The target is a toxin of the RelE/ParE family from Alphaproteobacteria, the toxin half of a toxin-antitoxin pair. Its chain, possibly one domain of a longer protein, is numbered from its first residue.

Target sequence: MQVIFTPRALQHIENLHAYLTDQASELTADRYVGRIVAYCQRLDVFPLRGTRRDDIIPGLRIIGFEHRVNIAFIATAETVLIEGVFYGGQDYEASFREPE

Where does the binder sit? The site combines an edge strand, Gln2 to Phe5, with helical residues from Leu10 to His17 and from Asp30 to Arg42. It is mostly apolar, with Glu14 as a negative charge and Gln41 and Arg42 at one side.

The binder is a nanobody, also numbered sequentially. All structures and binding outcomes below come from computation; none has been measured.

Starting design: QVQLQESGGGLVQAGGSLRLSCAASGRTYLIGYIGWFRKAPGKEREFVAAINWNNGNTYYADSVKGRFAFSRDNAKNTVYLQMNSLKPEDTAVYYCVALDVSNRGGPFSDNYDYWGQGTQVTVSS

Backbone model:
């Protein structure tokens, strides 16, 4: 099973990296973002975890990372698709309701 | 972005061995797969081997299975390709390559996102 980040999710990761670099340091940003990506990569082992939010996108699941990050993903038979990475209190529902 | 630096190429007699190294730097959390392509004069570049950056699963071209083996040093963001039982047809420039975590192509993709400078491997008969 392959874990794939959508372009939107990559943009979220890069935005978080820039934010943490500004608020702390590039080293801190690298380490924290690296831990988030590593966590996402483990979703291939237990892809049916988290809370289902089919009301937002069919098949969508939300799982928390260290009580500070929400990870939105969809699991298929062959792929875990990371749809978004949301830091703090970001409103992920609004992000998914808008056209790309 | 991701930067890749190869080393370990050289001249070796048929039947000999070489170990290639590739050091990854930059935003290495972007790496999904890392591996090797090769380009011989007059031939298209071809996939040699890849490793899943996160789970360590390895993938090989049929022409190198049983002769080439991956390993890595997690502490140094470095992968190694041990090349044994080398043949003259293994002569090529070997490129370290990496596939971005957003690329759906998988380990056998023809179109890797990040490329090193290349290192020459020459196998004499």
């Amino acid at each position: 099973m392959q874990v794939i980040f959508t372009p939107r999710a990559l943009q979220h990761i890069e935005n978080l990296h820039a934010y943490l670099t500004d608020q702390a340091s590039e080293l801190t940003a690298d380490r924290y973002v690296g831990r988030i990506v590593a966590y996402c990569q483990r979703l291939d082992v237990f892809p049916l975890r988290g809370t289902r939010r089919d009301d937002i996108i069919p098949g969508l699941r939300i799982i928390g990372f260290e009580h500070r990050v929400n990870i939105a993903f969809i699991a298929t038979a062959e792929t875990v698709l990371i749809e978004g990475v949301f830091y703090g209190g970001q409103d992920y529902e609004a992000s998914f309701r808008e056209p790309e | 972005q991701v930067q890749l630096q190869e080393s370990g190429g050289g001249l070796v007699q048929a039947g000999g061995s070489l170990r290639l190294s590739c050091a990854a730097s930059g935003r290495t959390y972007l790496i999904g797969y890392i591996g090797w392509f090769r380009k011989a004069p007059g031939k298209e570049r071809e996939f040699v081997a890849a490793i899943n950056w996160n789970n360590g699963n390895t993938y090989y071209a049929d022409s190198v299975k049983g002769r080439f083996a991956f390993s890595r040093d997690n502490a140094k963001n470095t992968v190694y390709l041990q090349m044994n039982s080398l043949k003259p047809e293994d002569t090529a420039v070997y490129y370290c390559v990496a596939l971005d975590v957003s690329n759906r192509g998988g380990p056998f993709s023809d179109n890797y996102d990040y490329w090193g400078q290349g290192t020459q491997v020459t196998v004499s008969s």

In this model, the binder's Arg27 forms a salt bridge with target Glu14, and Tyr29 packs against His17, Val33 and Val37. Both are in CDR1, as is Tyr33, which touches Gln2. In CDR2, Asn54 rests on Gln41. In CDR3, Val101 pairs backbone to backbone with Phe5, Ser102 meets Leu10 and Arg104 lies on Ile4.

## Candidate 1: positions 100, 104, 106

What happens to the starting design with Asp100→Ser + Arg104→Tyr + Gly106→Asn, all in CDR3? Arg104 packs on target Ile4, while Asp100 and Gly106 make only marginal contact with Leu10 and Gln2.

Prediction: binding is weaker, so the starting design remains the best design so far. The model finds no reliable placement for this candidate, and the contacts therefore cannot say which substitution matters.

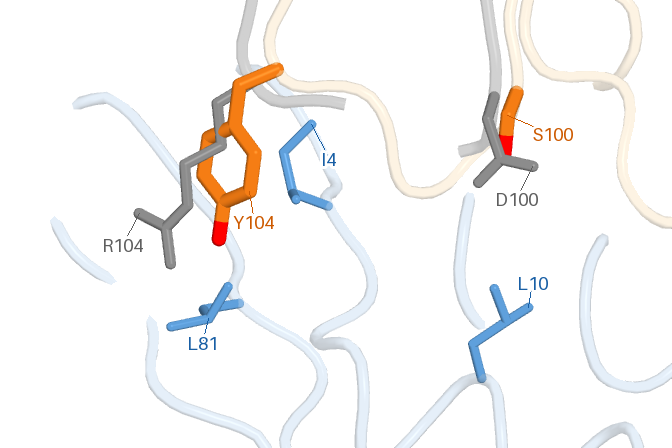
Arg104→Tyr and Asp100→Ser near target residues Ile4, Leu10 and Leu81, with the old side chains gray, the new ones orange and the target's residues blue. The close-ups each come from a single predicted structure, whose polar contacts are dashed; the text goes by what most predictions agree on, which may be fewer bonds.

## Candidate 2: positions 29, 33, 100

Can the starting design take Tyr29→His + Tyr33→Trp + Asp100→Glu? In CDR1, Tyr29 packs on target His17, Val33 and Val37, and Tyr33 on Gln2. Asp100, in CDR3, only grazes Leu10.

Prediction: the combination is strongly deleterious, and the starting design stands. No dependable pose emerges. One plausible factor is that histidine, smaller and more polar than tyrosine, suits the two valines less well.

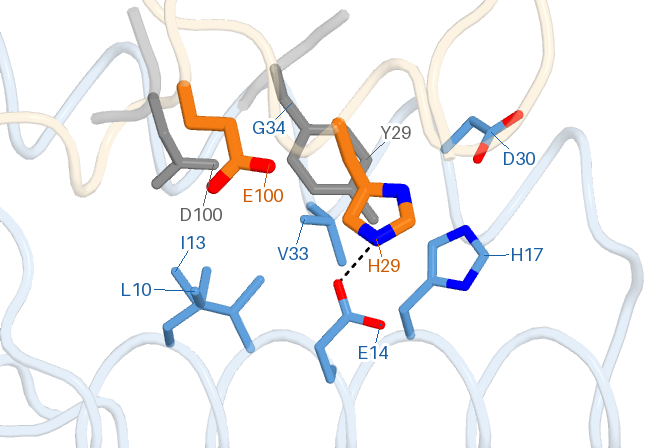
Tyr29→His and Asp100→Glu, with target residues including Leu10, Glu14, His17 and Val33.

## Candidate 3: positions 53, 102, 104

What if the starting design receives Trp53→Met + Ser102→Asn + Arg104→Leu? Trp53, in CDR2, has no steady target contact. In CDR3, Ser102 packs on Leu10 and Arg104 on Ile4.

Prediction: binding is stronger, and all three substitutions carry forward. Asn102 now hydrogen-bonds to the backbone of Phe5 and packs on that residue; Leu104 covers Gln2 and Ile4. Met53 still touches nothing steadily. Elsewhere, Arg27 also packs on Glu14, Leu30 gains Leu10, and Asn54 moves from Gln41 to Ala38. Tyr29 loses Val37, and Val101 loses its backbone bond with Phe5. Apolar leucine probably suits Ile4 better than charged arginine, though the gain belongs to the set.

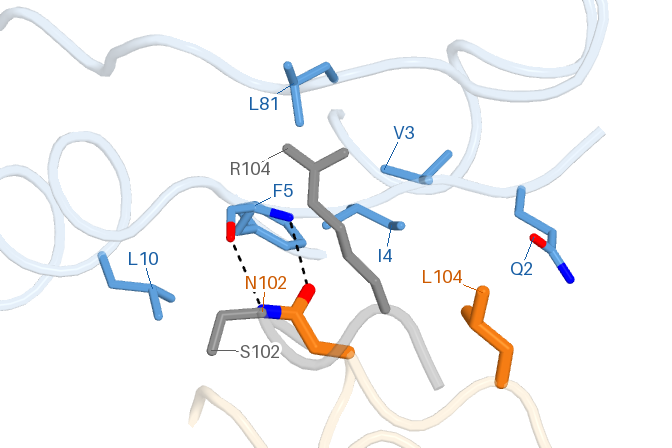
Ser102→Asn and Arg104→Leu beside target residues Gln2, Ile4, Phe5 and Leu10.

## Candidate 4: positions 27, 29, 104

Does the best design so far accept Arg27→Gln + Tyr29→Lys + Leu104→Phe? Arg27 packs on and salt-bridges Glu14, Tyr29 packs on Ile13, His17 and Val33, and Leu104 covers Gln2 and Ile4.

Prediction: binding is much weaker, and the substitutions are dropped. The new contacts cannot be read with any trust. Lysine may be a poor replacement at 29, since it puts a charge where an aromatic ring met Ile13 and Val33.

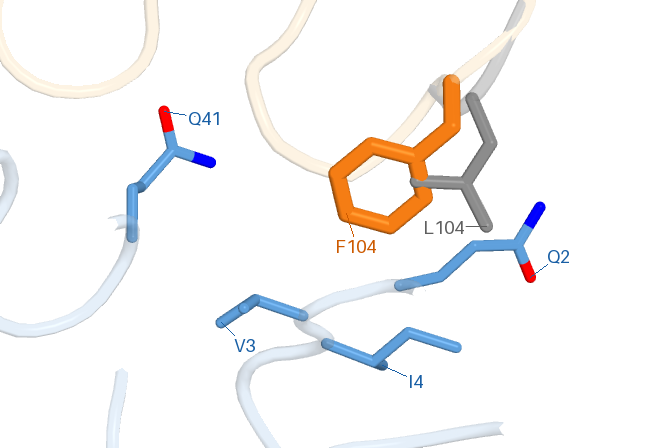
Leu104→Phe laid onto the earlier design's pose, with target residues Gln2, Val3, Ile4 and Gln41.

## Candidate 5: positions 27, 29, 104

How does the same best design respond to Arg27→Ser + Tyr29→Trp + Leu104→Gln? The residues replaced are again Arg27 on Glu14, Tyr29 against Ile13, His17 and Val33, and Leu104 over Gln2 and Ile4.

Prediction: this candidate is strongly deleterious, leaving the best design unchanged. Its modelled placement is too uncertain to interpret. Tryptophan keeps the aromatic character at 29 but is larger than tyrosine, so a poor fit is possible.

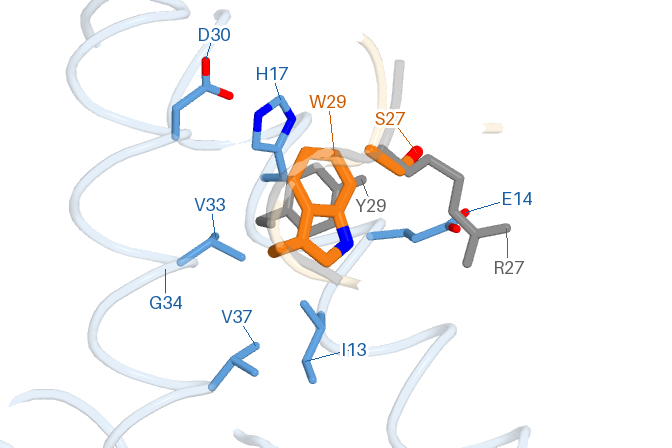
Tyr29→Trp and Arg27→Ser, with target residues including Ile13, Glu14, His17 and Val33.

## Candidate 6: positions 29, 30, 104

Could Tyr29→Glu + Leu30→His + Leu104→Phe help the best design so far? Tyr29 sits on Ile13, His17 and Val33, its CDR1 neighbour Leu30 on Leu10, and Leu104 on Gln2 and Ile4.

Prediction: binding is much weaker, and nothing is kept. The model settles on no credible interface. A likely contributor is Glu29, whose negative charge lands close to the target's own Glu14.

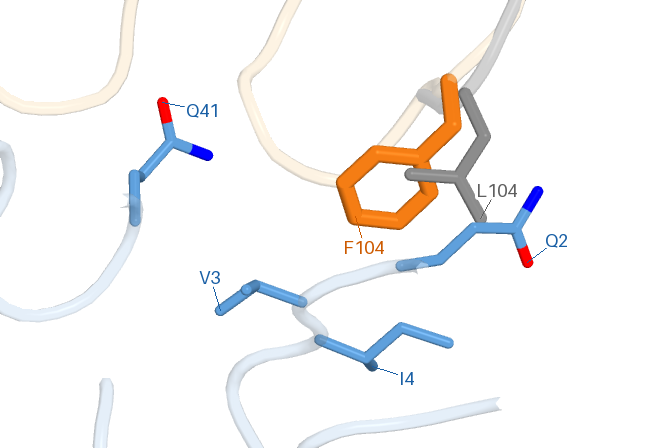
Leu104→Phe laid onto the earlier design's pose, with target residues Gln2, Val3, Ile4 and Gln41.

## Candidate 7: positions 27, 30

What do Arg27→His + Leu30→Arg do to the best design so far? Arg27 holds Glu14 by packing and a salt bridge; Leu30 packs on Leu10.

Prediction: the pair is deleterious, so both original residues stay. There is again no pose worth reading. Charged arginine is probably less at home against Leu10 than leucine is, but the two effects cannot be separated.

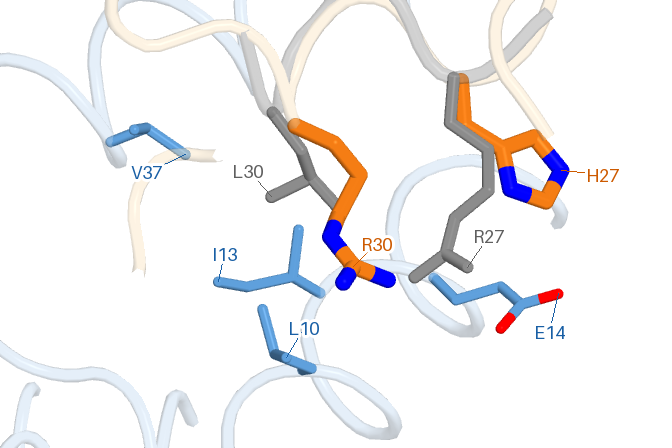
Leu30→Arg and Arg27→His near target residues Leu10, Ile13, Glu14 and Val37.

## Candidate 8: positions 102, 104

Are Asn102→Gly + Leu104→Arg tolerated in CDR3 of the best design so far? Asn102 packs on Phe5 and hydrogen-bonds to its backbone, while Leu104 packs on Gln2 and Ile4.

Prediction: binding is weaker, and the best design holds its place. The placement is unreliable, but glycine has no side chain with which to replace asparagine's hydrogen bond, which may explain part of the loss.

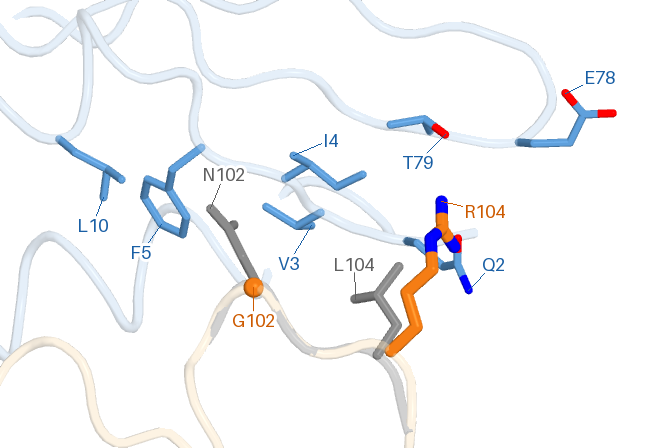
Leu104→Arg and Asn102→Gly laid onto the earlier design's pose, with target residues including Gln2, Ile4 and Phe5.

## Candidate 9: positions 54, 101, 104

What follows from Asn54→Val + Val101→Ile + Leu104→Phe in the best design so far? Asn54 packs on Ala38, Val101 on Phe5 and Gln41, and Leu104 on Gln2 and Ile4.

Prediction: the set is neutral, and the best design is not replaced. Val54 reaches Gln41 as well as Ala38, Ile101 keeps both of its partners, and Phe104 adds Val3. All three new side chains are apolar, which probably lets them preserve the existing packing.

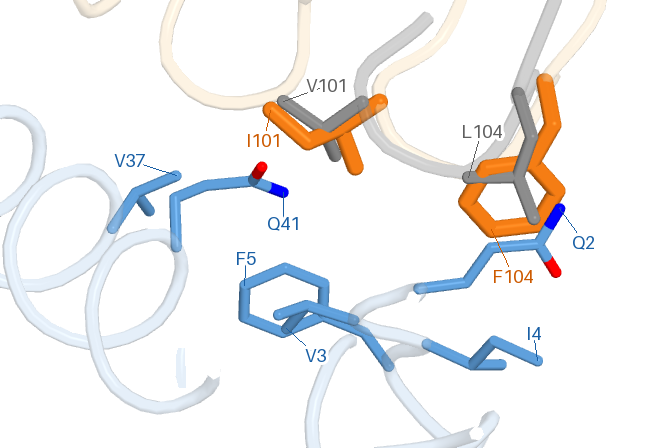
Val101→Ile and Leu104→Phe, with target residues including Gln2, Ile4, Phe5 and Gln41.

## Candidate 10: positions 29, 104

Does the best design so far need the hydroxyl of Tyr29, and an apolar residue at 104? Tyr29→Phe + Leu104→Glu changes both. Tyr29 packs on Ile13, His17 and Val33; Leu104 packs on Gln2 and Ile4.

Prediction: binding is weaker, and neither substitution is retained. Phe29 touches Leu10, Ile13, Glu14 and Val33, but no longer His17. Glu104 keeps only Gln2, perhaps because its charge suits Ile4 poorly. The backbone of Asn102 gains a hydrogen bond to Gln2, and Val101 loses Gln41.

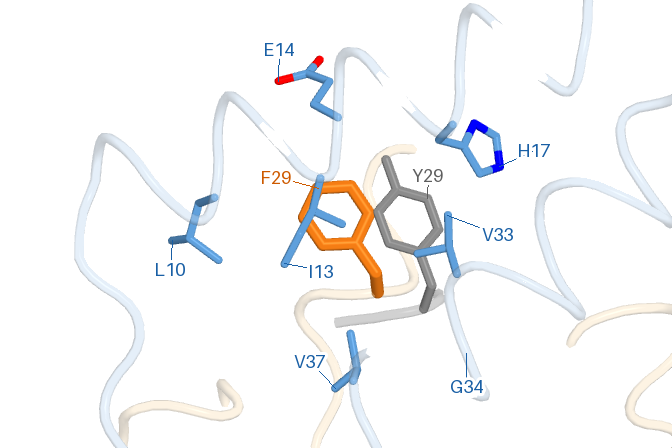
Tyr29→Phe, with target residues including Leu10, Glu14, His17 and Val33.

## Candidate 11: positions 27, 104

Can the best design so far give up its charge at 27 and take one at 104, through Arg27→Thr + Leu104→Arg? Arg27 packs on and salt-bridges Glu14; Leu104 packs on Gln2 and Ile4.

Prediction: the exchange is neutral, so the best design stays. Thr27 has no steady contact, while Arg104 packs on Gln2 and hydrogen-bonds to it. That new polar contact may offset the lost salt bridge.

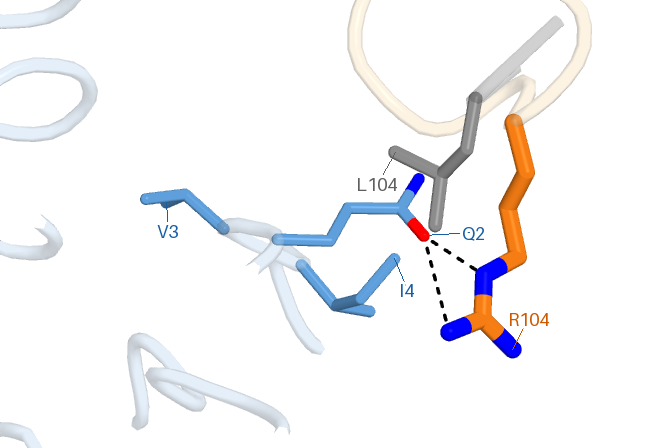
Leu104→Arg beside target residues Gln2, Val3 and Ile4.

## Candidate 12: positions 27, 29, 104

How do the milder changes Arg27→Ser + Tyr29→Phe + Leu104→Ile fare in the best design so far? They replace the salt bridge to Glu14, the packing on Ile13, His17 and Val33, and the packing on Gln2 and Ile4.

Prediction: the combination is deleterious and is set aside. Ser27 hydrogen-bonds to Glu14, Phe29 packs on Ile13, Glu14, His17 and Val33, and Ile104 keeps only Gln2. Val101 loses Gln41. With some contacts kept and others lost, the model does not show which change is responsible.

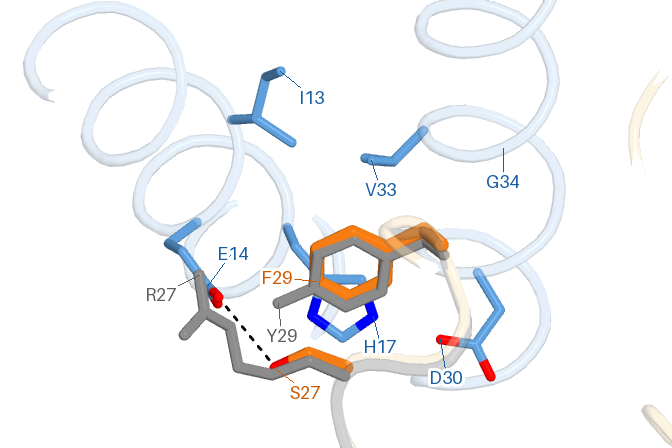
Tyr29→Phe and Arg27→Ser, with target residues including Ile13, Glu14, His17 and Val33.

## Candidate 13: positions 27, 30, 102

What if three tyrosines enter the best design so far, as Arg27→Tyr + Leu30→Tyr + Asn102→Tyr? Arg27 salt-bridges Glu14, Leu30 packs on Leu10, and Asn102 hydrogen-bonds to the backbone of Phe5.

Prediction: binding is much weaker, and the original three remain. No trustworthy arrangement is found. Tyrosine is far bulkier than asparagine and may crowd the space beside Phe5.

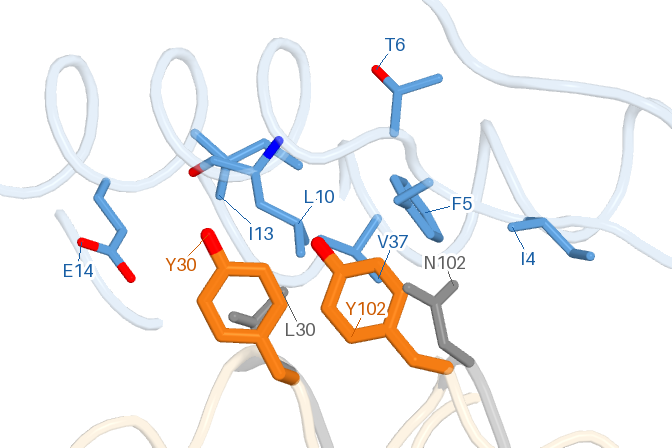
Asn102→Tyr and Leu30→Tyr laid onto the earlier design's pose, with target residues including Phe5, Leu10 and Glu14.

## Candidate 14: positions 27, 30, 54

Would smaller or more acidic residues serve the best design so far, with Arg27→Ser + Leu30→Val + Asn54→Asp? Arg27 holds Glu14, Leu30 packs on Leu10, and Asn54 packs on Ala38.

Prediction: the set is strongly deleterious and is not adopted. The computed pose gives no usable contacts. Valine is shorter than leucine, so weaker packing on Leu10 is one possible cause among three.

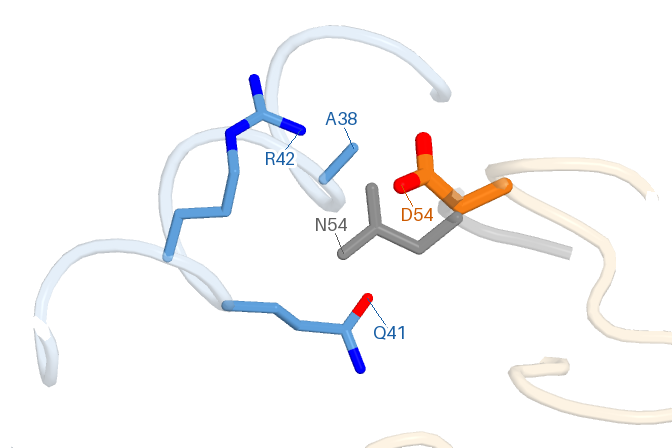
Asn54→Asp near target residues Ala38, Gln41 and Arg42.

## Candidate 15: positions 32, 54

What do Gly32→Leu + Asn54→Val change in the best design so far? Gly32, in CDR1, has no steady target contact, and Asn54 packs on Ala38.

Prediction: binding is stronger, and both substitutions carry forward. Leu32 packs on Gln41, and Val54 covers Ala38, Gln41 and Arg42, although Val101 gives up Gln41. The added side-chain surface at 32 probably contributes.

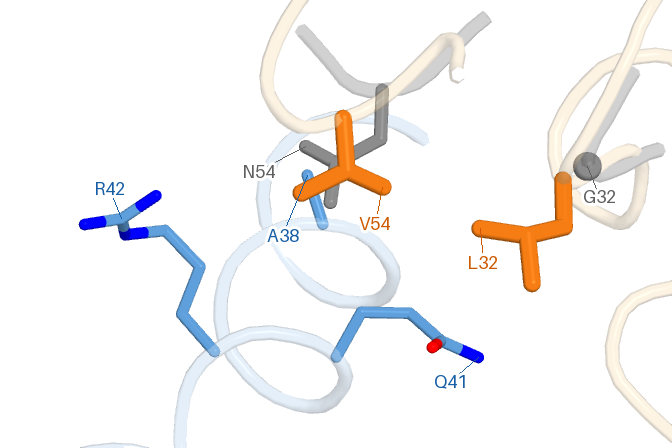
Asn54→Val and Gly32→Leu near target residues Ala38, Gln41 and Arg42.

## Candidate 16: positions 54, 104

Can the best design so far lose apolar bulk through Val54→Ser + Leu104→Gly? Val54 packs on Ala38, Gln41 and Arg42, and Leu104 on Gln2 and Ile4.

Prediction: the pair is beneficial, and both substitutions are kept. Ser54 still packs on Ala38 and Gln41, while Gly104 has only a fleeting contact with Gln2. The contacts do not explain the gain, since they shrink overall.

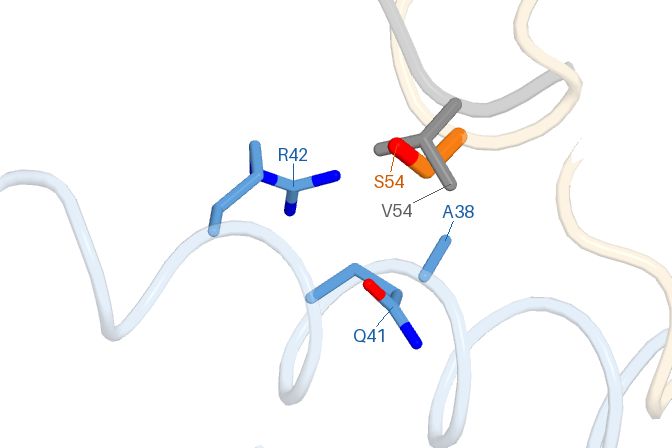
Val54→Ser near target residues Ala38, Gln41 and Arg42.

## Candidate 17: positions 30, 100, 104

How does the best design so far respond to Leu30→Trp + Asp100→Leu + Gly104→Leu? Leu30 packs on Leu10 and Ile13, Asp100 has no steady contact, and Gly104 barely meets Gln2.

Prediction: binding is stronger, and all three are adopted. Trp30 packs on Leu10, Ile13, Glu14 and Val37 and hydrogen-bonds to Glu14. Leu104 again covers Gln2 and Ile4, while Leu100 makes no steady contact. Val101 regains Gln41; Tyr29 loses Ile13. Tryptophan's large, aromatic side chain probably accounts for the wider packing at 30.

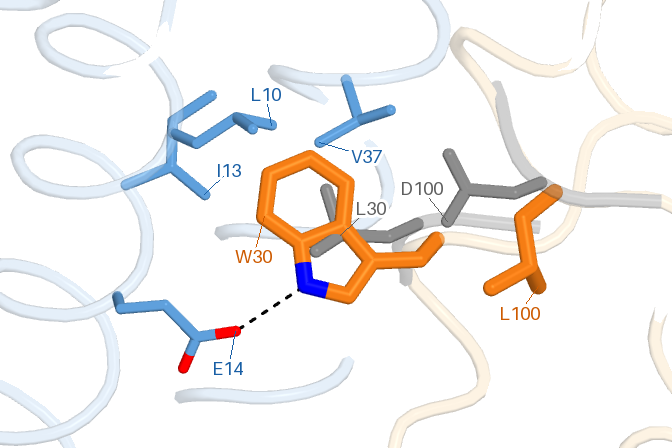
Leu30→Trp and Asp100→Leu near target residues Leu10, Ile13, Glu14 and Val37.

## The final design

Which design ends as the best? It is the last candidate, with predicted binding much stronger than the starting design's. It carries Leu30→Trp, Gly32→Leu, Trp53→Met, Asn54→Ser, Asp100→Leu, Ser102→Asn and Arg104→Leu.

Final design: QVQLQESGGGLVQAGGSLRLSCAASGRTYWILYIGWFRKAPGKEREFVAAINMSNGNTYYADSVKGRFAFSRDNAKNTVYLQMNSLKPEDTAVYYCVALLVNNLGGPFSDNYDYWGQGTQVTVSS

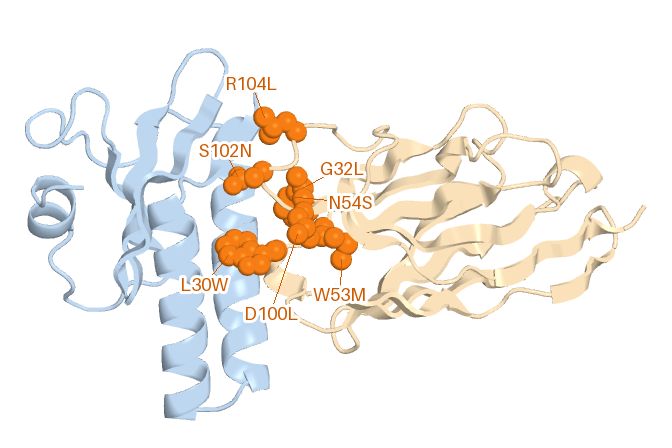
The whole final complex, with the target pale blue, the binder pale orange and the side chains that differ from the start shown as orange spheres.

## What does this target want from a binder?

The predictions favor a CDR1 that grips the helical residues. Tyr29 is the clearest preference: every candidate replacing it is predicted to bind more weakly, even with phenylalanine, though always alongside other changes. Position 30 favors a large apolar surface, with tryptophan in a stronger candidate and valine, histidine, arginine and tyrosine all in weaker ones. Arg27 suits Glu14, yet the neutral result with threonine suggests its salt bridge can be offset. Leu32 adds useful packing on Gln41.

In CDR2, position 54 favors a small side chain near Ala38 and Gln41; serine and valine both appear in improved designs. In CDR3, Asn102 is favored for its bond to the Phe5 backbone, and an apolar residue at 101 packs on Phe5 and Gln41. Position 104 is more forgiving: leucine matches Gln2 and Ile4, but glycine also appears in an improved design.

What is best avoided? The predictions speak against charge at 29 and 30, above all a negative charge near Glu14, and against glycine or bulky tyrosine at 102. Because substitutions were tried together, these remain preferences, not proven rules.